Our target is Glutaredoxin-C8 from Trichinella: MSEMARQFILETVQKYPVAVFSKLTCPYCTRVKEMFNFYELPKEKYTIVELDGRPDEELLKEVFQNITGARTVPRIFINGKCIGGCDNMTKLHQSGELGRMLEELGLLTCYFAISFNFTN

We start from this minibinder: MTLEELERRYLRTMDELLEAYLRTMRALKGESEEAKRAARMAQYRRMMRVQRAKKRAAERIRRAQ

Here is the predicted structure of the unmutated complex.
Amino acid sequence: MSEMARQFILETVQKYPVAVFSKLTCPYCTRVKEMFNFYELPKEKYTIVELDGRPDEELLKEVFQNITGARTVPRIFINGKCIGGCDNMTKLHQSGELGRMLEELGLLTCYFAISFNFTN
Amino acid sequence: MTLEELERRYLRTMDELLEAYLRTMRALKGESEEAKRAARMAQYRRMMRVQRAKKRAAERIRRAQ
């Protein structure tokens, strides 16, 4: 059971360069999703997994605790690596570093990519 | 002003821009994709203006040292 939850998470974060584990009822999750919408990511490169109503929700949270050090949502993964939650993402967004990370992955449109390269 | 004080002002300004952007996007719920894209582009331009101003201010502080 928890092995299946672990495999699901690992496959998801490997398949999508940007993956967010979320609950619809969570205001921090809503904030994270709105911040990612700012970047206009290609739909095939960005996935949101909503935990609401899933029978395996508690198993997924146990795996989050084990692999990232926290079981809370939002859990945010970029290029297979957990960047943390809402606060962590906000800091990266505000500094321009999130834009640079996404640009390096080829996920930004041309007009965004050029401007983020000049934030230094 | 110190570089630390400049950084704190910059982050406070960027926080205010983020909050205003989130309010705008909530108000645009149900509106066209064109309207939403225009709001994102306007936000992008505001962020770039603030980042450039911070960079210029940081250079002035360093030269005064």

Nobody has measured binding here; every structure and outcome is a computed prediction.

Let's take p.Met47Phe/p.Gln51Leu, in the binder's second helix. Met47 rests against target Phe38, while Gln51 only grazes target Gln94 and Gly96. With these mutations, the binder is predicted to hold the target more firmly, and we carry both forward. Phe47 touches target Phe38, His93, Gln94 and Phe116, and Leu51 meets target Phe118. Elsewhere, binder Tyr21 gains hydrogen bonds to the target backbone. The new ring probably fills this partly aromatic surface better than methionine, although this variant cannot divide the credit between the mutations.

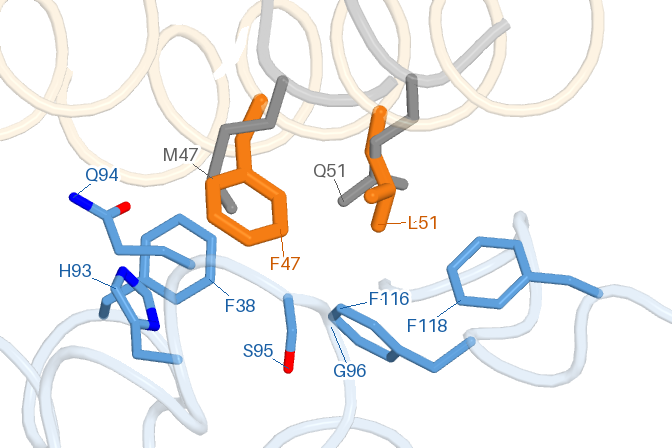
Here is p.Met47Phe/p.Gln51Leu, with old side chains gray, new ones orange, and target residues, including Phe38, His93, Phe116 and Phe118, blue. The close-ups each come from a single predicted structure, whose polar contacts are dashed; the description keeps to bonds found in a majority of the models.

Next comes p.Asp15Thr/p.Tyr21Gln/p.Gln43Leu. In the first helix, Asp15 hydrogen-bonds to target Gln94, and Tyr21 lies against target Glu34 and Phe38, bonding to their backbone. Gln43, in the second helix, also touches Phe38. The combination greatly weakens predicted binding, so we drop it. The binder can no longer be placed reliably, perhaps because both helices lose contacts at once.

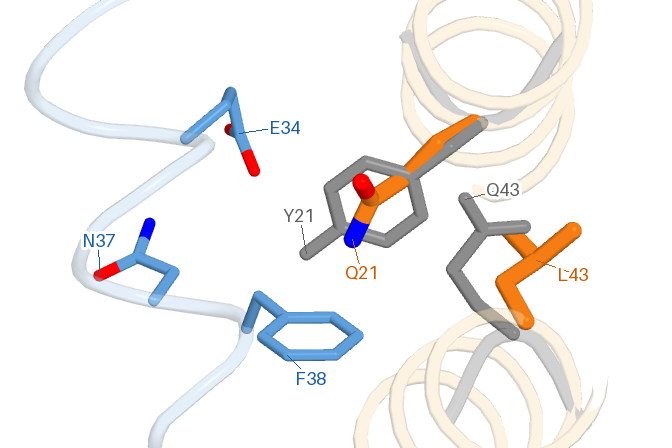
We see p.Tyr21Gln/p.Gln43Leu overlaid on the earlier pose, near target Glu34 and Phe38.

In p.Tyr10Arg/p.Gln43Arg, each helix receives an arginine. Tyr10 leans on target Gln94 and hydrogen-bonds to its backbone; Gln43 contacts target Phe38. With this pair, the modelled association seems to deteriorate sharply, and no trustworthy complex emerges. Flexible, charged side chains may suit these packing sites poorly, but either mutation could be responsible.

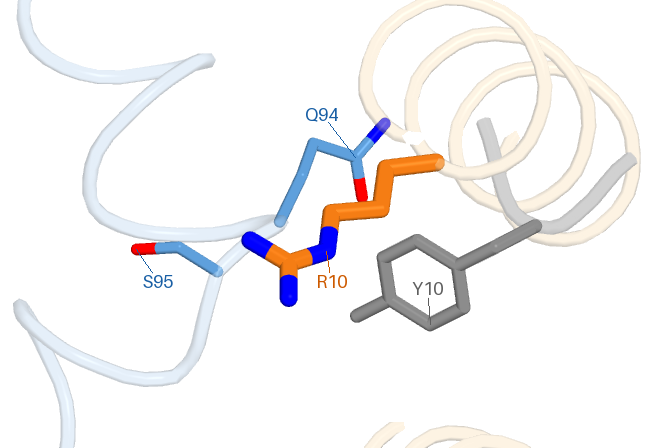
This is p.Tyr10Arg on the earlier pose, beside target Gln94 and Ser95.

Now consider p.Phe47Arg, which replaces the ring lying among target Phe38, His93, Gln94 and Phe116. Compared with the best design so far, this variant's predicted affinity is far lower, and its position on the target is uncertain. Burying a charge among these rings probably costs hydration that the site cannot repay.

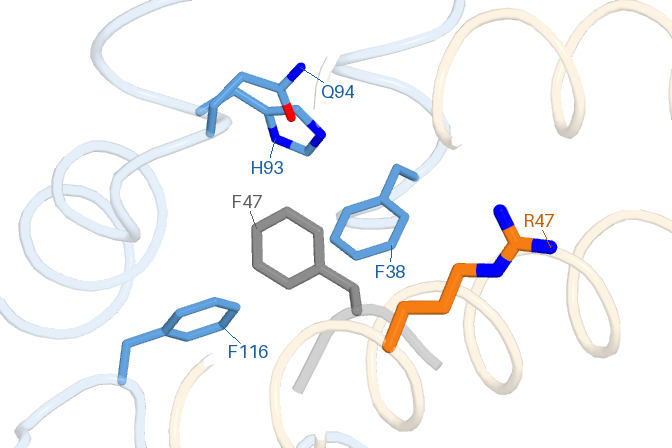
Target Phe38, His93, Gln94 and Phe116 are drawn around p.Phe47Arg.

The variant p.Asp15Asn/p.Tyr21Leu/p.Arg37Lys involves several polar contacts. Asp15 bonds to target Gln94, Tyr21 bonds to the target backbone at Glu34 and Phe38, and Arg37, in the second helix, forms a salt bridge with target Glu40. Applied to this binder, the set is predicted to be highly detrimental to binding, leaving no dependable arrangement. Leucine is my suspect, since it has neither tyrosine's ring nor its hydroxyl, while the other swaps are conservative.

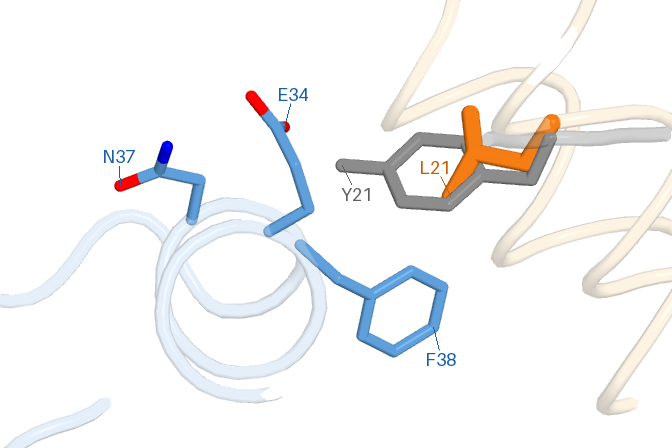
Here p.Tyr21Leu is superimposed on the earlier pose, by target Glu34 and Phe38.

What about p.Met25Tyr? Met25, late in the first helix, lies against target Glu34. With this mutation, the binder is expected to hold the target much less firmly. We have no reliable new contacts to inspect, but a broad, rigid ring may not fit where methionine can bend.

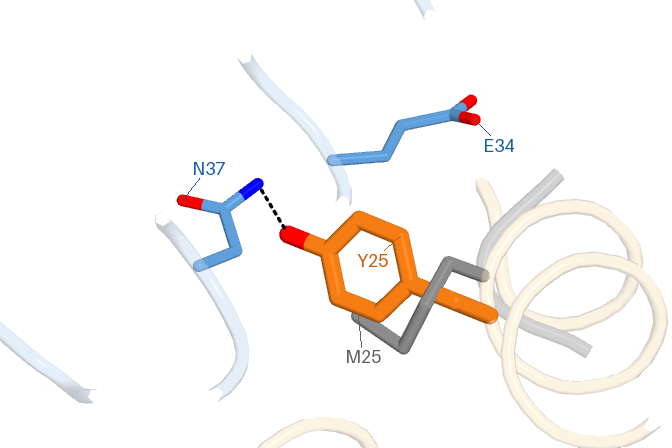
We see p.Met25Tyr with target Glu34 and Asn37.

We turn to p.Leu18Ile/p.Leu22Ser/p.Met48Phe. From the first helix, Leu18 touches target Met35, and Leu22 touches target Arg31 and Glu34. From the second, Met48 reaches target Ile114, Phe116 and Phe118. These mutations severely weaken computed binding, and no convincing complex forms. Serine gives up nonpolar surface and the other swaps change shape, so any of them might spoil the packing.

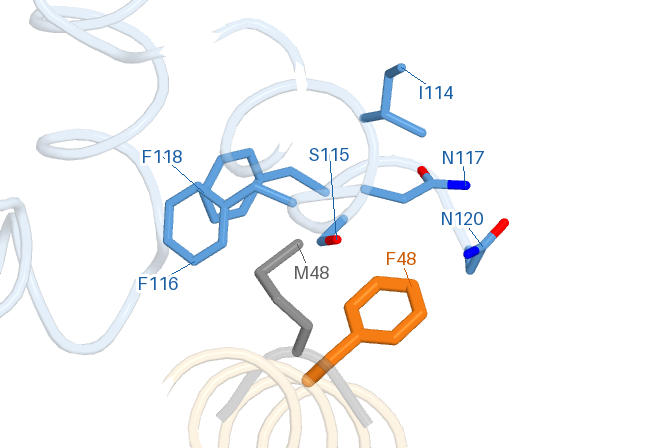
This view shows p.Met48Phe with target Ile114, Phe116 and Phe118.

In p.Leu22Arg/p.Met41Glu/p.Lys55Gly, every mutation alters charge. Leu22 sits against target Arg31 and Glu34, while Met41 and Lys55, in the second helix, contact target Tyr111 and Phe118 respectively. With this set, the predicted association seems to deteriorate greatly, and the binder's placement is unresolved. Plausible causes include charges at formerly nonpolar contacts and a glycine that loosens the helix.

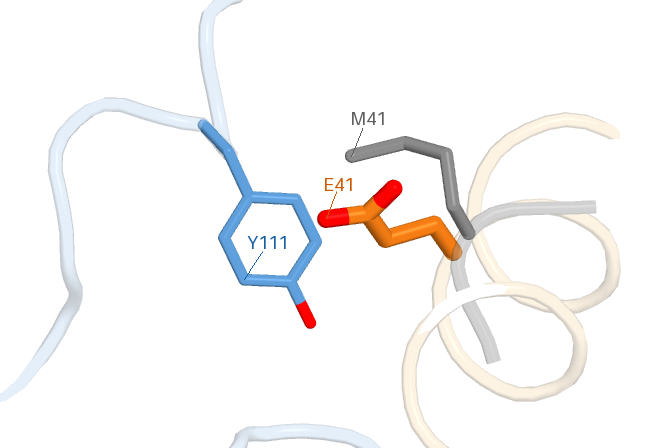
Here is p.Met41Glu on the earlier pose, beside target Tyr111.

With p.Tyr21Asn, we change only the tyrosine that touches target Glu34 and Phe38 and bonds to their backbone. Against the best design so far, expected affinity is much lower, with no credible binding geometry. So position 21 matters in its own right. Asparagine can form hydrogen bonds, but it probably lacks the reach and packing surface of a ring.

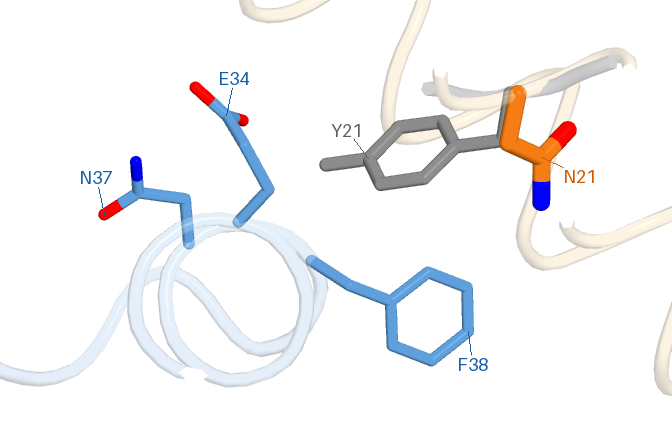
Target Glu34, Asn37 and Phe38 accompany p.Tyr21Asn, overlaid on the earlier pose.

Also in the first helix, p.Met14Thr replaces a methionine that rests on target Gln94. In this binder, the mutation is predicted to be very harmful to binding, and the complex becomes uncertain. Threonine is short and branches close to the backbone, so it may both fall short of Gln94 and destabilize the helix.

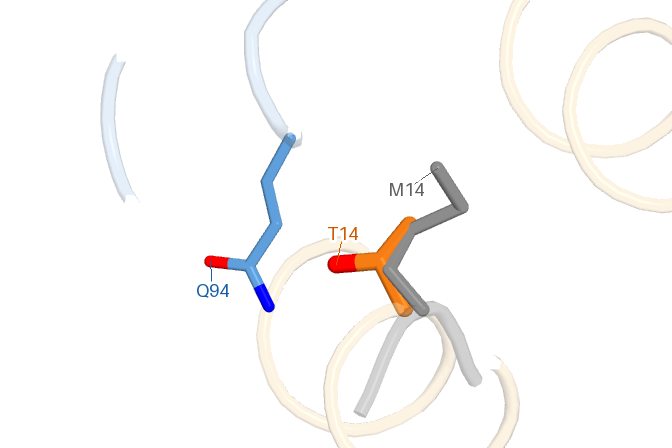
We see p.Met14Thr next to target Gln94.

Over in the second helix, we have p.Tyr44Trp/p.Met48Gln/p.Val50Lys. Tyr44 nestles among target Phe38, Phe112, Ile114 and Phe116, bonding to the Ile114 backbone. Met48 touches target Ile114, Phe116 and Phe118, and Val50 has no consistent partner on the target. With these mutations, the modelled binder holds the target far less firmly. It also sits differently: Trp44 bonds to target Glu40 and touches target Phe112, Gln48 meets target Tyr111, and Lys50 remains unengaged. Extra bulk at 44 and polarity at 48 may dislodge the helix from its hydrophobic patch.

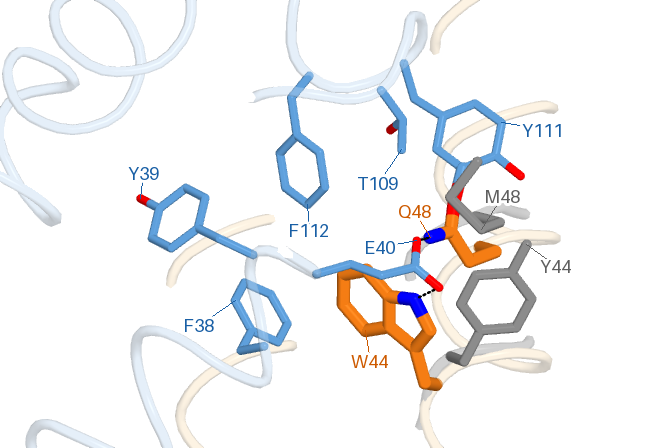
Here is p.Tyr44Trp/p.Met48Gln, with the old binder laid onto the new pose, near target Glu40, Tyr111 and Phe112.

The mutation p.Tyr10Phe removes the hydroxyl from the tyrosine that contacts target Gln94 and bonds to its backbone. This greatly weakens predicted binding, leaving no well-defined complex. Because the ring is still there, the missing hydrogen bond is the likeliest explanation.

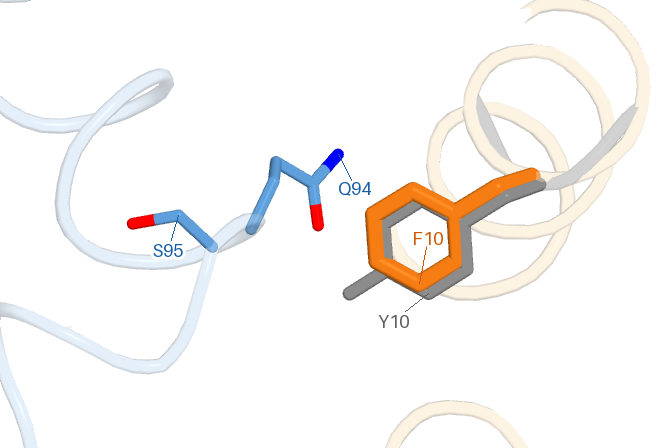
This is p.Tyr10Phe superimposed on the earlier pose, with target Gln94 and Ser95.

Now p.Phe47Met restores the starting residue in place of the ring contacting target Phe38, His93, Gln94 and Phe116. With this reversal, the computed association seems to deteriorate steeply, and the binder finds no reliable position. Binder Leu51 therefore cannot sustain the earlier gain alone. The site appears to need the broad aromatic face of Phe47.

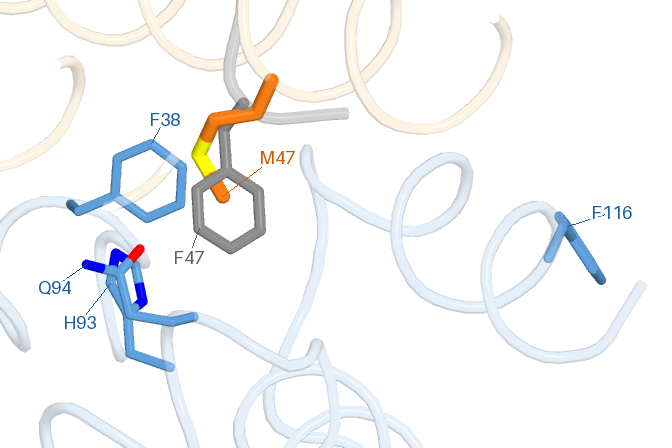
We see p.Phe47Met among target Phe38, His93, Gln94 and Phe116.

Consider p.Leu18Tyr/p.Tyr21Ile, where Leu18 contacts target Met35 and Tyr21 engages target Glu34 and Phe38. Relative to the best design so far, predicted affinity is far lower, and no clear placement results. Tyrosine may crowd Met35, while isoleucine's side chain cannot hydrogen-bond; we cannot separate these effects.

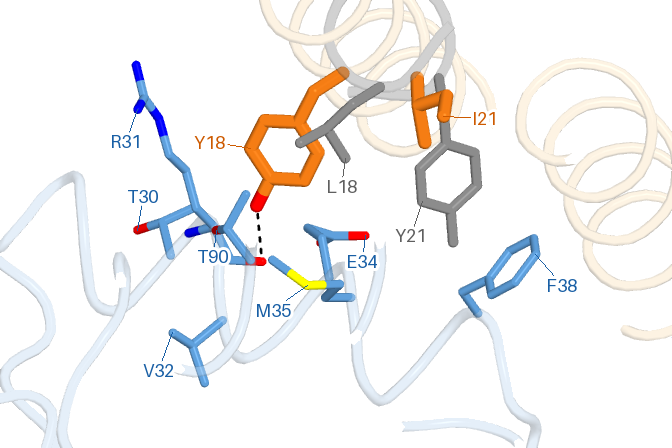
Here p.Leu18Tyr/p.Tyr21Ile appears with target Arg31, Glu34, Met35 and Phe38.

Still building on our first variant, we come to p.Leu11Tyr. Leu11, in the first helix, makes no lasting contact with the target. Applied to this binder, the mutation is predicted to benefit binding, and we keep it. Tyr11 reaches target Gln94 and Ser95, so the longer side chain probably extends the interface. Meanwhile, binder Tyr44 and Met48 gain contacts with target Ser115, binder Tyr21 loses its hold on target Phe38, and binder Arg40 loses a bond to the backbone of target Asn37.

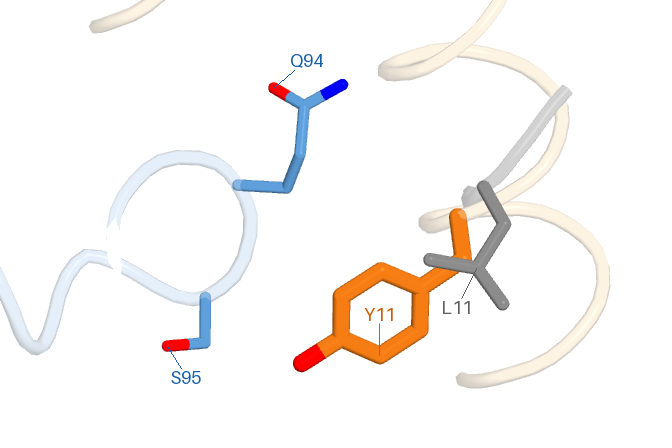
Target Gln94 and Ser95 are shown beside p.Leu11Tyr.

Next, p.Arg37Lys/p.Met41Leu/p.Gln43Tyr alters the second helix. Arg37 forms its salt bridge with target Glu40, Met41 touches target Tyr111, and Gln43 touches target Phe38. With these mutations, the binder is predicted to hold the target more firmly, making this the best design so far. Tyr43 lies against target Phe38 and His93 and hydrogen-bonds to the histidine, while binder Phe47 gives up its Phe38 contact. Lys37 and Leu41 merely brush the old partners. That suggests Tyr43 drives the gain, though no variant isolates it.

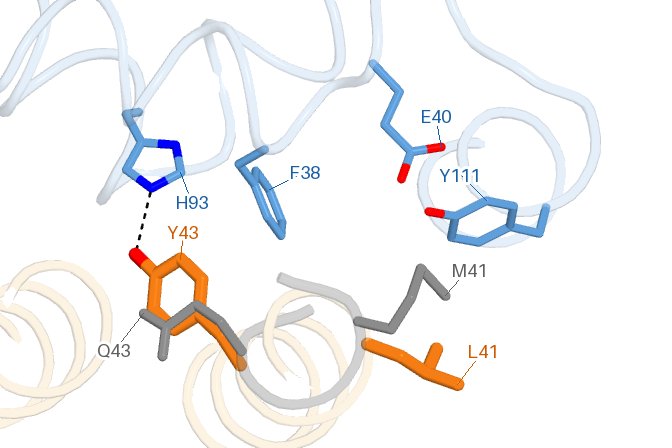
We see p.Met41Leu/p.Gln43Tyr with target Phe38, His93 and Tyr111.

On that background comes p.Tyr10Gly/p.Glu19Pro/p.Lys37Leu. Tyr10 bonds to the backbone of target Gln94, Glu19 forms a salt bridge with target Arg31, and Lys37 skims target Glu40. The set greatly weakens modelled binding and is discarded. Gly10 and Pro19 make no stable target contacts, Leu37 hardly reaches Glu40, and binder Met14 and Phe47 each lose an interaction with Gln94. Beyond removing contacts, glycine and proline probably destabilize the first helix.

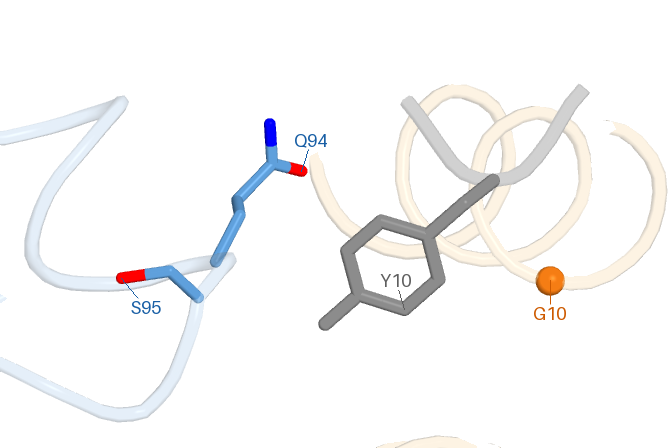
This view shows p.Tyr10Gly with target Gln94 and Ser95.

Now take p.Asp15Asn/p.Tyr21His. Asp15 bonds to target Gln94; Tyr21, in this design, touches target Glu34 and Phe38 and bonds to the Glu34 backbone. Predicted affinity is similar to that of the best design so far, which we retain. Asn15 scarcely contacts Gln94, but His21 both touches and hydrogen-bonds to Glu34, and binder Arg40 gains a salt bridge to that glutamate. Histidine may serve because, like tyrosine, it is a ring that can hydrogen-bond. Remember, though, that the other replacements at 21 are made in an earlier design, which may be less forgiving.

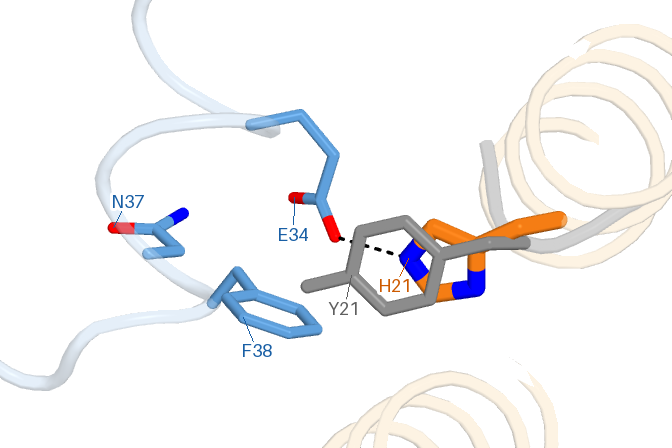
Here is p.Tyr21His with target Glu34, Asn37 and Phe38.

The best design overall carries p.Leu11Tyr/p.Arg37Lys/p.Met41Leu/p.Gln43Tyr/p.Met47Phe/p.Gln51Leu and is predicted to bind far better than the start. Its sequence is: MTLEELERRYYRTMDELLEAYLRTMRALKGESEEAKKAARLAYYRRFMRVLRAKKRAAERIRRAQ

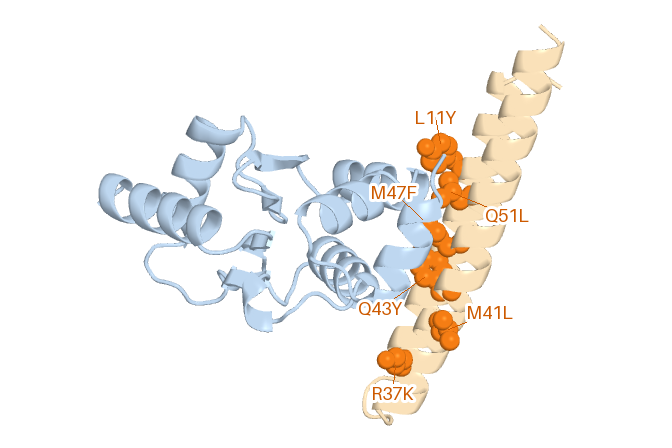
The whole final complex shows the target in pale blue, the binder in pale orange, and side chains that differ from the start as orange spheres.

So what does this target want? The predictions favor aromatic side chains on the binder's second helix, facing the target's own rings: Phe47 against target His93 and Phe116, Tyr43 against target Phe38 and His93, and Tyr44 against target Phe38 and Phe112, bonding to target Ser115. Nonpolar binder Met48 completes that patch.

On the first helix, they favor surrounding target Gln94 with binder Tyr10, hydroxyl included, along with Tyr11 and the long Met14. Binder position 21 seems to need a hydrogen-bonding ring at target Glu34, with flexible binder Met25 nearby. Binder Leu18 and Leu22 supply packing and Glu19 pairs with target Arg31, although these are only changed in combinations. The binder's contacts at 15, 37 and 41 look more negotiable.

The predictions argue against arginine or methionine at binder position 47, phenylalanine at 10, threonine at 14, asparagine at 21 and tyrosine at 25. More tentatively, because the evidence comes from combined mutations, they favor keeping polar side chains out of nonpolar contacts, and keeping glycine and proline out of the helices.